The target is a quercetin dioxygenase-like cupin family protein from Actinomycetes.

Target sequence: MVLARIADGLGVPLAEVVAQPDGGRVIVRRAAGQDTVDEPGGWRRTILTPVVPGVNFEWIRTTLPPACDAGRFPAYAPGSHEYIVVESGTLRLTIADASVDLNAGDSAYFAADVTHAYANAGSGPCTYYVAALIMRPRTTQPRIRS

Starting minibinder sequence: MSREERRERRRLKRILEENPEEFFQLAESLVRLRWESERLMLSVRRLGSSEESDEILEILEKMWRTAIEYKFMVDDVWEEYGQ

Predicted structure:
Amino acid sequence: MVLARIADGLGVPLAEVVAQPDGGRVIVRRAAGQDTVDEPGGWRRTILTPVVPGVNFEWIRTTLPPACDAGRFPAYAPGSHEYIVVESGTLRLTIADASVDLNAGDSAYFAADVTHAYANAGSGPCTYYVAALIMRPRTTQPRIRS
Amino acid sequence: MSREERRERRRLKRILEENPEEFFQLAESLVRLRWESERLMLSVRRLGSSEESDEILEILEKMWRTAIEYKFMVDDVWEEYGQ
């Protein structure tokens, strides 16, 4: 539905929009049409990317009020990635059992195959962007790590 | 590939051929199912731990994982037949 509505707004069939990757095709999501979700605990998440078959990439803008802990997210499959940039405030990023604080303008990368958590470590609102690449879950047993 | 997975891939191929809009709507729905499963897991954890909340979290995690897996099957069909 969302992708079909975006394609319709551009005057192109949905299949044509996604079938011409080198044709300069643009899918626009206007600010008024973004998927903004108010989460329990008072924080806000806006999903910036349309769903495209063959693409497992997401961009998310998140705002955490002071003292907010967004909770612990599940680990994605091995080979998954997350990239973060902080627009304002201070973000505490916890990866497994290790934490790092990111200030405005700081960016980070982590392999997203471990549990991870986000919290506001500052005294004002914290806004940051997450880009996530999600890999296929595996059904085989985990390999032993050295 | 299992017989069940081959059958599902044939169903998805048929959908793509007969109604591409439905195919893309399915992809959208699977990603939204993952998002909502994550959202619900976070909400349930805020209630604290109990036998009931732990059981719900197990169900939500399975839905979350299944949505990701099926979305990759959709992606595979698109890669093979949609280009």

All structures here are computed, and each change in binding reflects a model's assessment of the predicted interface rather than a measurement.

The first variant carries F72W and D75N in the binder's second helix. Phe72 lies against target Asn56 and Met135 to Pro137, while Asp75 hydrogen bonds to target Asn56 and the Gly54 backbone. Predicted binding is essentially unchanged, so the starting design remains the current lead. Trp72 trades target Pro137 for a backbone hydrogen bond at Ile134, and Asn75 keeps the bond to target Gly54 but loses the one to Asn56. These gains and losses may cancel.

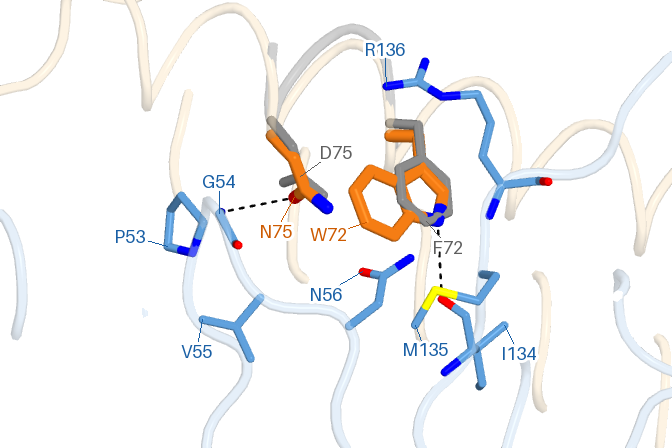
F72W and D75N near target Gly54, Asn56 and Ile134 to Arg136, with old side chains gray, new ones orange and target residues blue. Only one of the repeated predictions is pictured each time, with dashes for its possible hydrogen bonds; only those that persist from model to model count as bonds in the text.

K71E and F72K replace that same phenylalanine and its neighbor Lys71, which hydrogen bonds to target Asn56. The pair is predicted to weaken binding and is not kept. The binder shifts, Glu71 forms a salt bridge with target Arg136, and Lys72 lies along target Arg136 to Arg138. A lysine among arginines is probably a poor substitute for an aromatic ring.

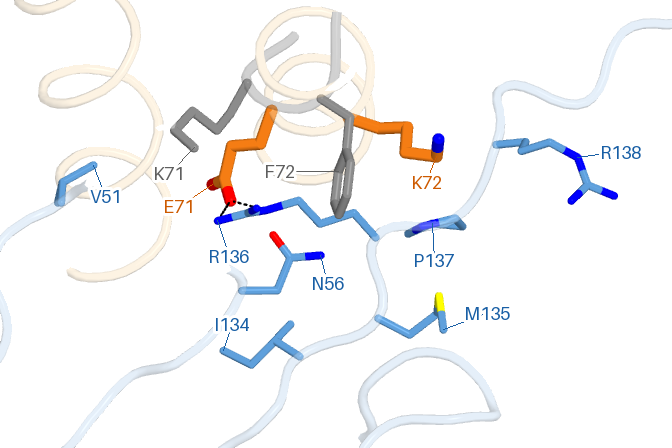
K71E and F72K with target Asn56 and Ile134 to Arg138.

Next come E21D and D76L. Binder Glu21 has no stable partner, whereas Asp76 forms a salt bridge with target Arg136. Predicted affinity holds steady, and the current lead stays. Asp21 is also unengaged and Leu76 only grazes the arginine, suggesting that this salt bridge is dispensable.

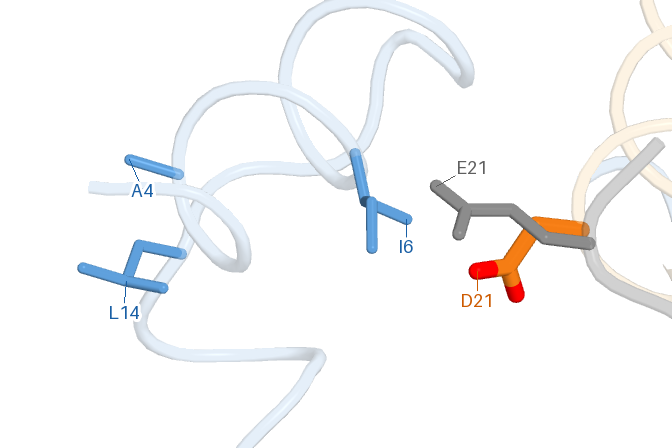
E21D with target Ala4, Ile6 and Leu14.

V31K and R65F alter a valine resting on target Val51 and an arginine that brushes target Pro137. The variant is predicted to bind about as tightly and is set aside. Lys31 reaches target Glu58 and the Thr49 backbone, and Phe65 meets the proline. Binder Arg34, however, loses its hydrogen bond to target Tyr76, so the additions may merely offset losses nearby.

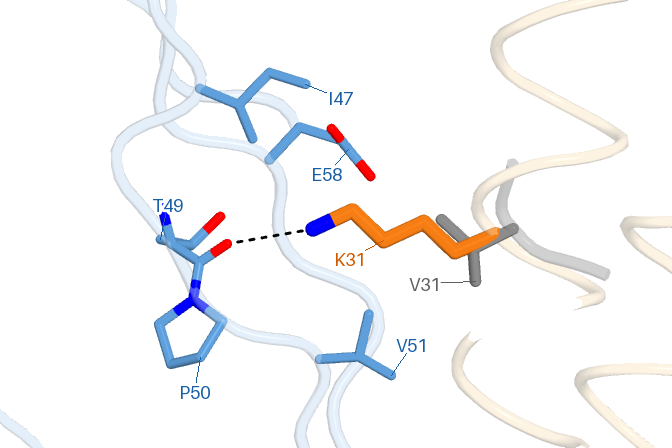
V31K with target Thr49, Val51 and Glu58.

F72E returns to the ring beside target Met135 to Pro137, and W78Y changes a tryptophan lying on target Pro53. The result is a predicted loss, and both are dropped. The model cannot place this binder reliably, so its contacts are unknown. Losing the ring at position 72 is a plausible cause, though Tyr78 may contribute.

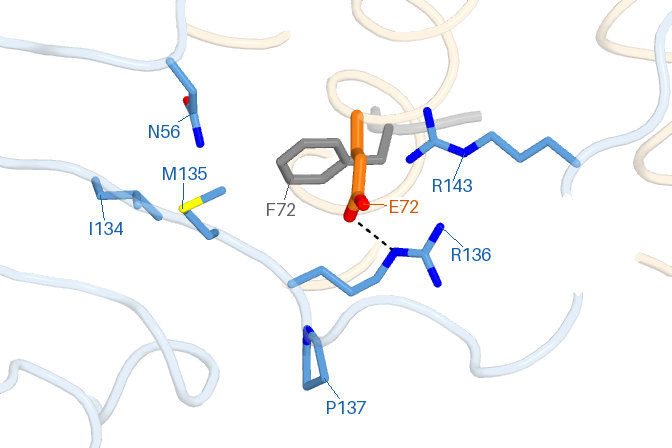
F72E with target Asn56 and Ile134 to Pro137.

Another variant pairs F72Y with R46E, replacing an arginine that hydrogen bonds to the backbone of target Pro40 and Asp69. No appreciable change in binding is predicted, and the current lead stands. Glu46 loses touch with the target, while Tyr72 behaves like the earlier tryptophan, bonding to the target's Ile134 backbone. Position 72 appears to accept different aromatic rings.

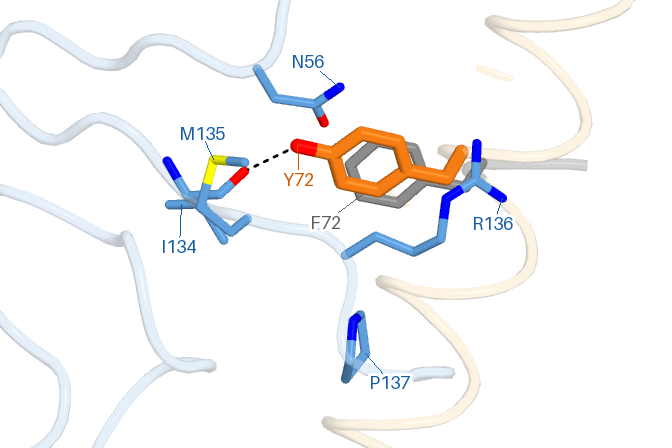
F72Y with target Asn56 and Ile134 to Arg136.

E28F and R46K change a glutamate lying on target Val51 and the arginine beside target Pro40. Predicted binding is again level, and neither is adopted. Phe28 adds contact with target Leu10, and Lys46 retains only the bond to the target's Asp69 backbone. The arginine's hydrogen bonds seem to matter little in this design.

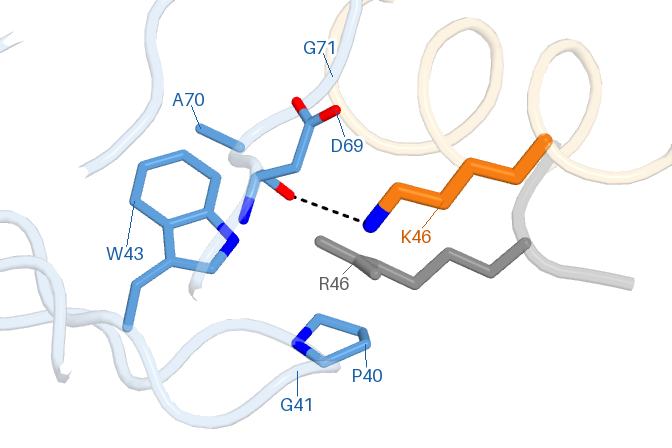
R46K with target Pro40 and Asp69.

W35Y and R45Q both fall in the first helix. Binder Trp35 contacts target Ile47 and hydrogen bonds to target Glu58, while binder Arg45 has no lasting contact. This variant is predicted to bind far more tightly and becomes the current lead. Tyr35 preserves the tryptophan's contacts and also meets the target's Arg45. Gln45 lies against target Arg72 and hydrogen bonds to its backbone. The smaller ring may fit better, and a neutral amide may approach Arg72 more easily than another arginine could, but the two effects cannot be separated.

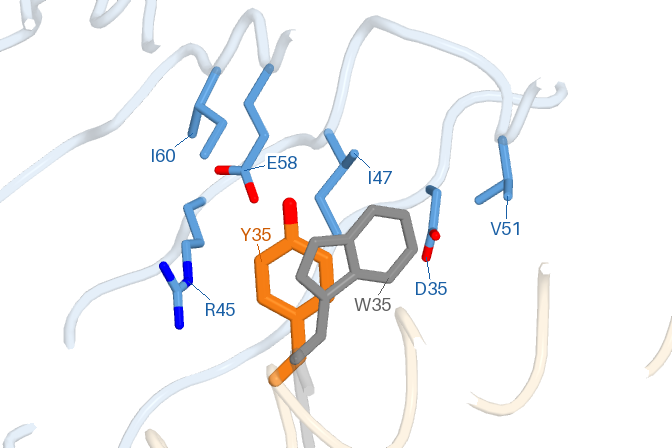
W35Y with target Arg45, Ile47, Glu58 and Ile60.

On this background, A27S changes an alanine at the fringe of target Val51 and Pro53, and Q45H replaces the glutamine bonded to target Arg72. A large loss is predicted, so both are discarded. Ser27 sits much as alanine did, but His45 disengages, and binder Arg46 leaves target Pro40 and Gly41. The loss of contacts around position 45 is the likelier explanation.

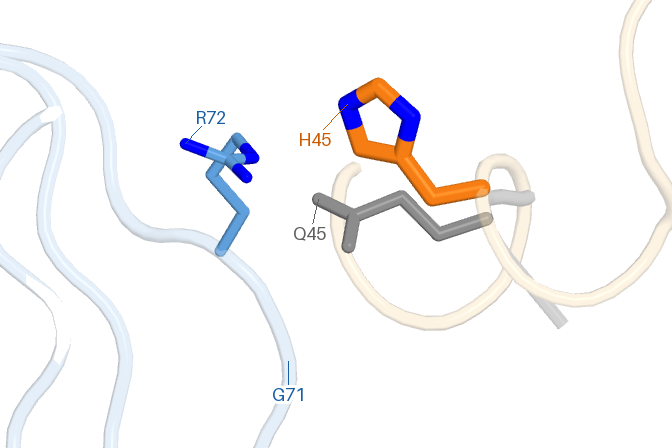
Q45H with target Gly71 and Arg72.

S43E and W64Y replace a serine just reaching target Pro40 and a tryptophan spanning target Pro74, Ala75 and Tyr76. They are predicted to destabilize the complex and are not retained. Glu43 settles against Pro40, while Tyr64 no longer covers target Ala75. This stretch may need the broader indole ring, although the added charge could also be costly.

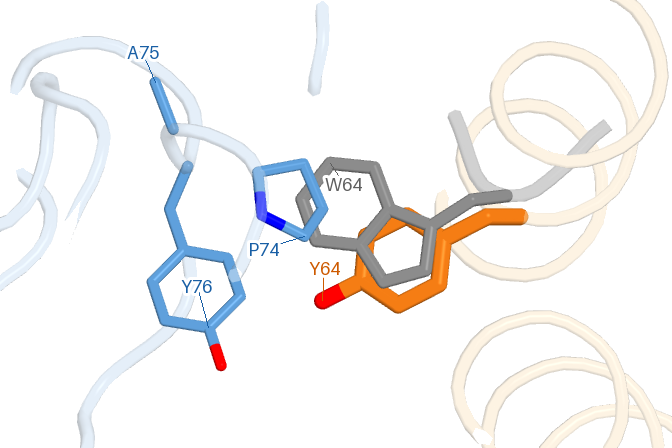
W64Y with target Pro74, Ala75 and Tyr76.

P20R and E69R introduce arginines in place of a proline that skims target Arg5 and a glutamate resting on target Pro137. The pair is predicted to strengthen binding, making this the current lead. Arg20 only grazes target Gly23, and Arg69 keeps the Pro137 contact. Elsewhere, binder Arg65 gains a hydrogen bond to the target's Ala75 backbone, and binder Arg9 is no longer close to the like-charged target Arg136. The benefit may be indirect, since the new side chains' own contacts hardly explain it.

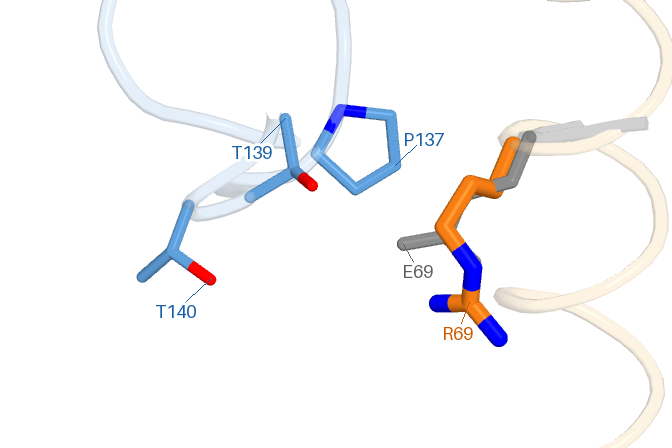
E69R with target Pro137, Thr139 and Thr140.

E28Y changes the glutamate on target Val51, and W64S removes the indole from target Pro74 to Tyr76. The variant is predicted to bind more weakly and is dropped. Tyr28 gains a hydrogen bond to target Asp35, but Ser64 makes no steady contact and the binder shifts. Since an aromatic residue was tolerated at position 28 earlier, the missing tryptophan is the stronger suspect.

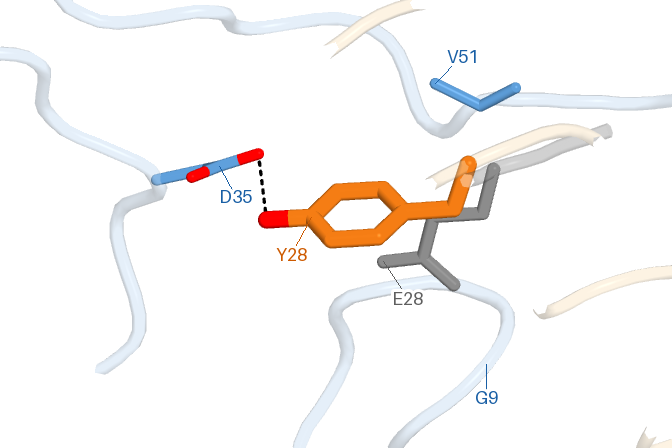
E28Y with target Asp35 and Val51.

F24Y and W78F exchange two binder rings that both contact target Pro53. Predicted affinity hardly moves, and the current lead is retained. Both replacements still touch the proline, although binder Phe23 loses it. The flat proline ring probably suits several kinds of aromatic partner.

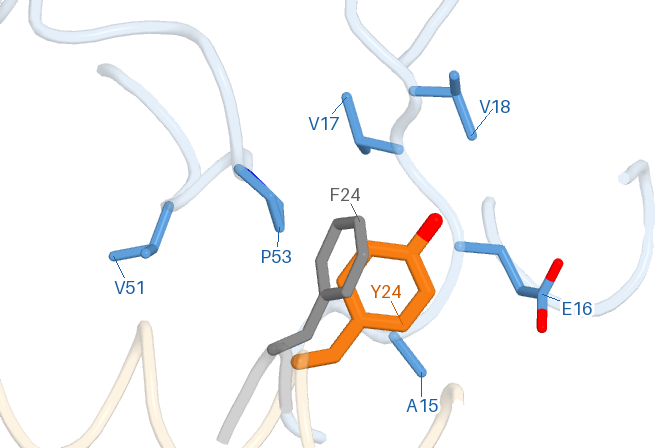
F24Y with target Val51 and Pro53.

R20Q and Q45L replace the arginine near target Gly23 and the glutamine bonded to target Arg72. Binding is predicted to weaken, so neither is carried forward. Gln20 has no stable partner. Leu45 still lies against Arg72 but cannot hydrogen bond through its side chain. As with histidine, losing that bond may be the cost, though Arg20 is lost here too.

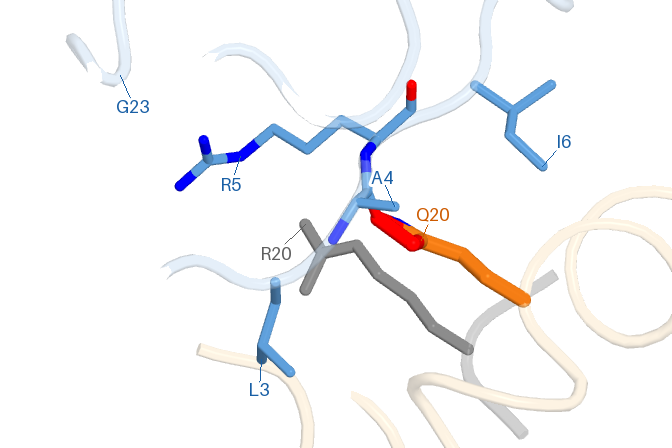
R20Q with target Arg5 and Gly23.

R20P restores the original proline in place of the arginine near target Gly23, while R46F replaces an arginine lying across target Pro40 and Gly41. The pair is predicted to destabilize the complex severely and is rejected. Pro20 is unengaged, Phe46 touches only Gly41, and binder Arg39 also leaves target Pro40. Binder Arg9 again approaches target Arg136. Position 46 tolerated changes in the starting design, so the loss may reflect the bulky ring, the removal of Arg20, or both.

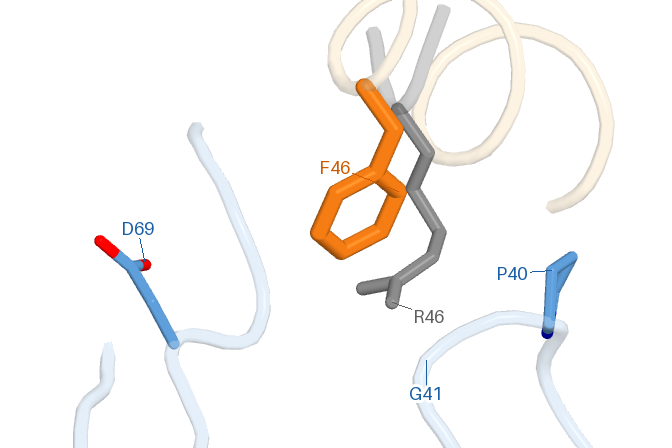
R46F with target Pro40, Gly41 and Asp69.

M41W and D75Y enlarge a methionine touching target Pro74 and the aspartate bonded to target Gly54 and Asn56. The outcome is a predicted loss, leaving the current lead in place. Trp41 spreads over target Arg72 to Pro74, and Tyr75 covers target Val51 and Pro53 to Asn56. Yet the aspartate's hydrogen bonds vanish, as does the bond from binder Lys71 to the target's Val55 backbone. Extra bulk apparently does not compensate for these polar contacts.

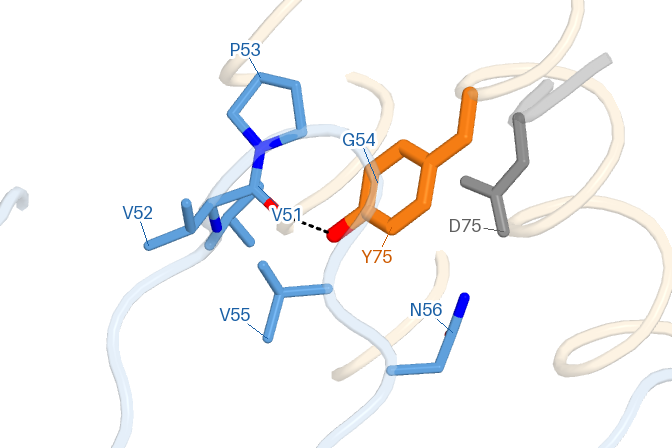
D75Y with target Val51 and Pro53 to Asn56.

F24L and K71M replace a ring on target Pro53 and the lysine bonded to the target's Val55 backbone. Weaker binding is predicted, and the variant is set aside. Leu24 still contacts the proline, but Met71 only brushes target Asn56. Methionine, like the earlier glutamate, lacks lysine's hydrogen-bond donor, which may explain the loss, though leucine could share responsibility.

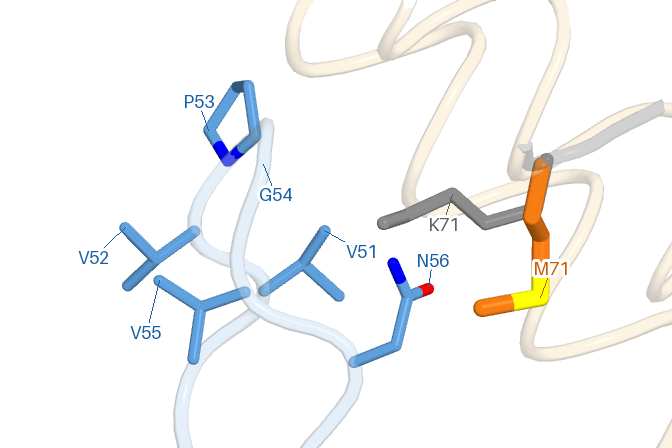
K71M with target Val55 and Asn56.

Y35Q and I68V shrink two binder side chains. Tyr35 contacts target Arg45, Ile47, Glu58 and Ile60, while Ile68 bridges target Tyr76 and Pro137. The mutations are predicted to weaken binding and are not kept. Gln35 retains the Ile47 contact and the hydrogen bond to Glu58 but loses the broader packing, and Val68 no longer reaches Tyr76. Both positions probably need enough bulk to fill their sites.

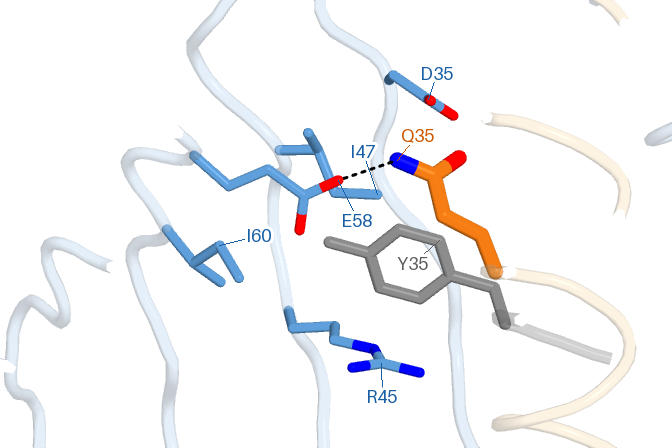
Y35Q with target Arg45, Ile47, Glu58 and Ile60.

The best design overall carries P20R, W35Y, R45Q and E69R. It is predicted to bind far more tightly than the starting design, with a confidently modelled interface.

Final sequence: MSREERRERRRLKRILEENREEFFQLAESLVRLRYESERLMLSVQRLGSSEESDEILEILEKMWRTAIRYKFMVDDVWEEYGQ

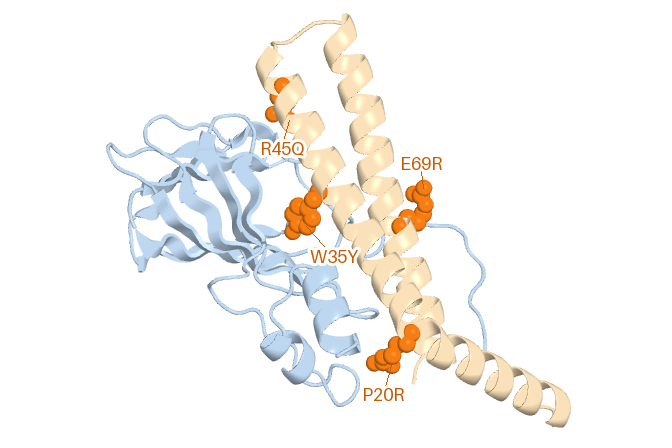
The final complex, with the target pale blue, the binder pale orange and side chains that differ from the start as orange spheres.

For this target, the predictions favor broad side chains lying on strands and proline-containing loops, supported by well-placed hydrogen bonds. Because mutations came in pairs, the preferences at individual positions remain inferences. In the first helix, the favored residues are tyrosine at 35, against target Ile47, Glu58 and Ile60, and glutamine at 45, reaching the target's Arg72 backbone. Binder Arg34 pairs with target Glu58, and binder Leu42 sits against target Trp43 and Phe73 throughout the retained designs.

In the second helix, the predictions favor tryptophan at 64 over target Pro74 to Tyr76, isoleucine at 68, and an aromatic ring at 72 beside target Met135 and Arg136. The target's Gly54 to Asn56 loop appears to suit lysine at 71 and a small polar residue at 75. Aromatic rings at 24 and 78 cover target Pro53, and arginines at 20 and 69 are favored together, for reasons that are less clear.

The predictions argue against shrinking positions 64 and 68, placing a charge at 72, losing the ring at 35, or giving up the hydrogen bonds at 45 and 71. They also caution against adding bulk simply to touch more of the target, since wider contact alone does not reliably bring a predicted gain.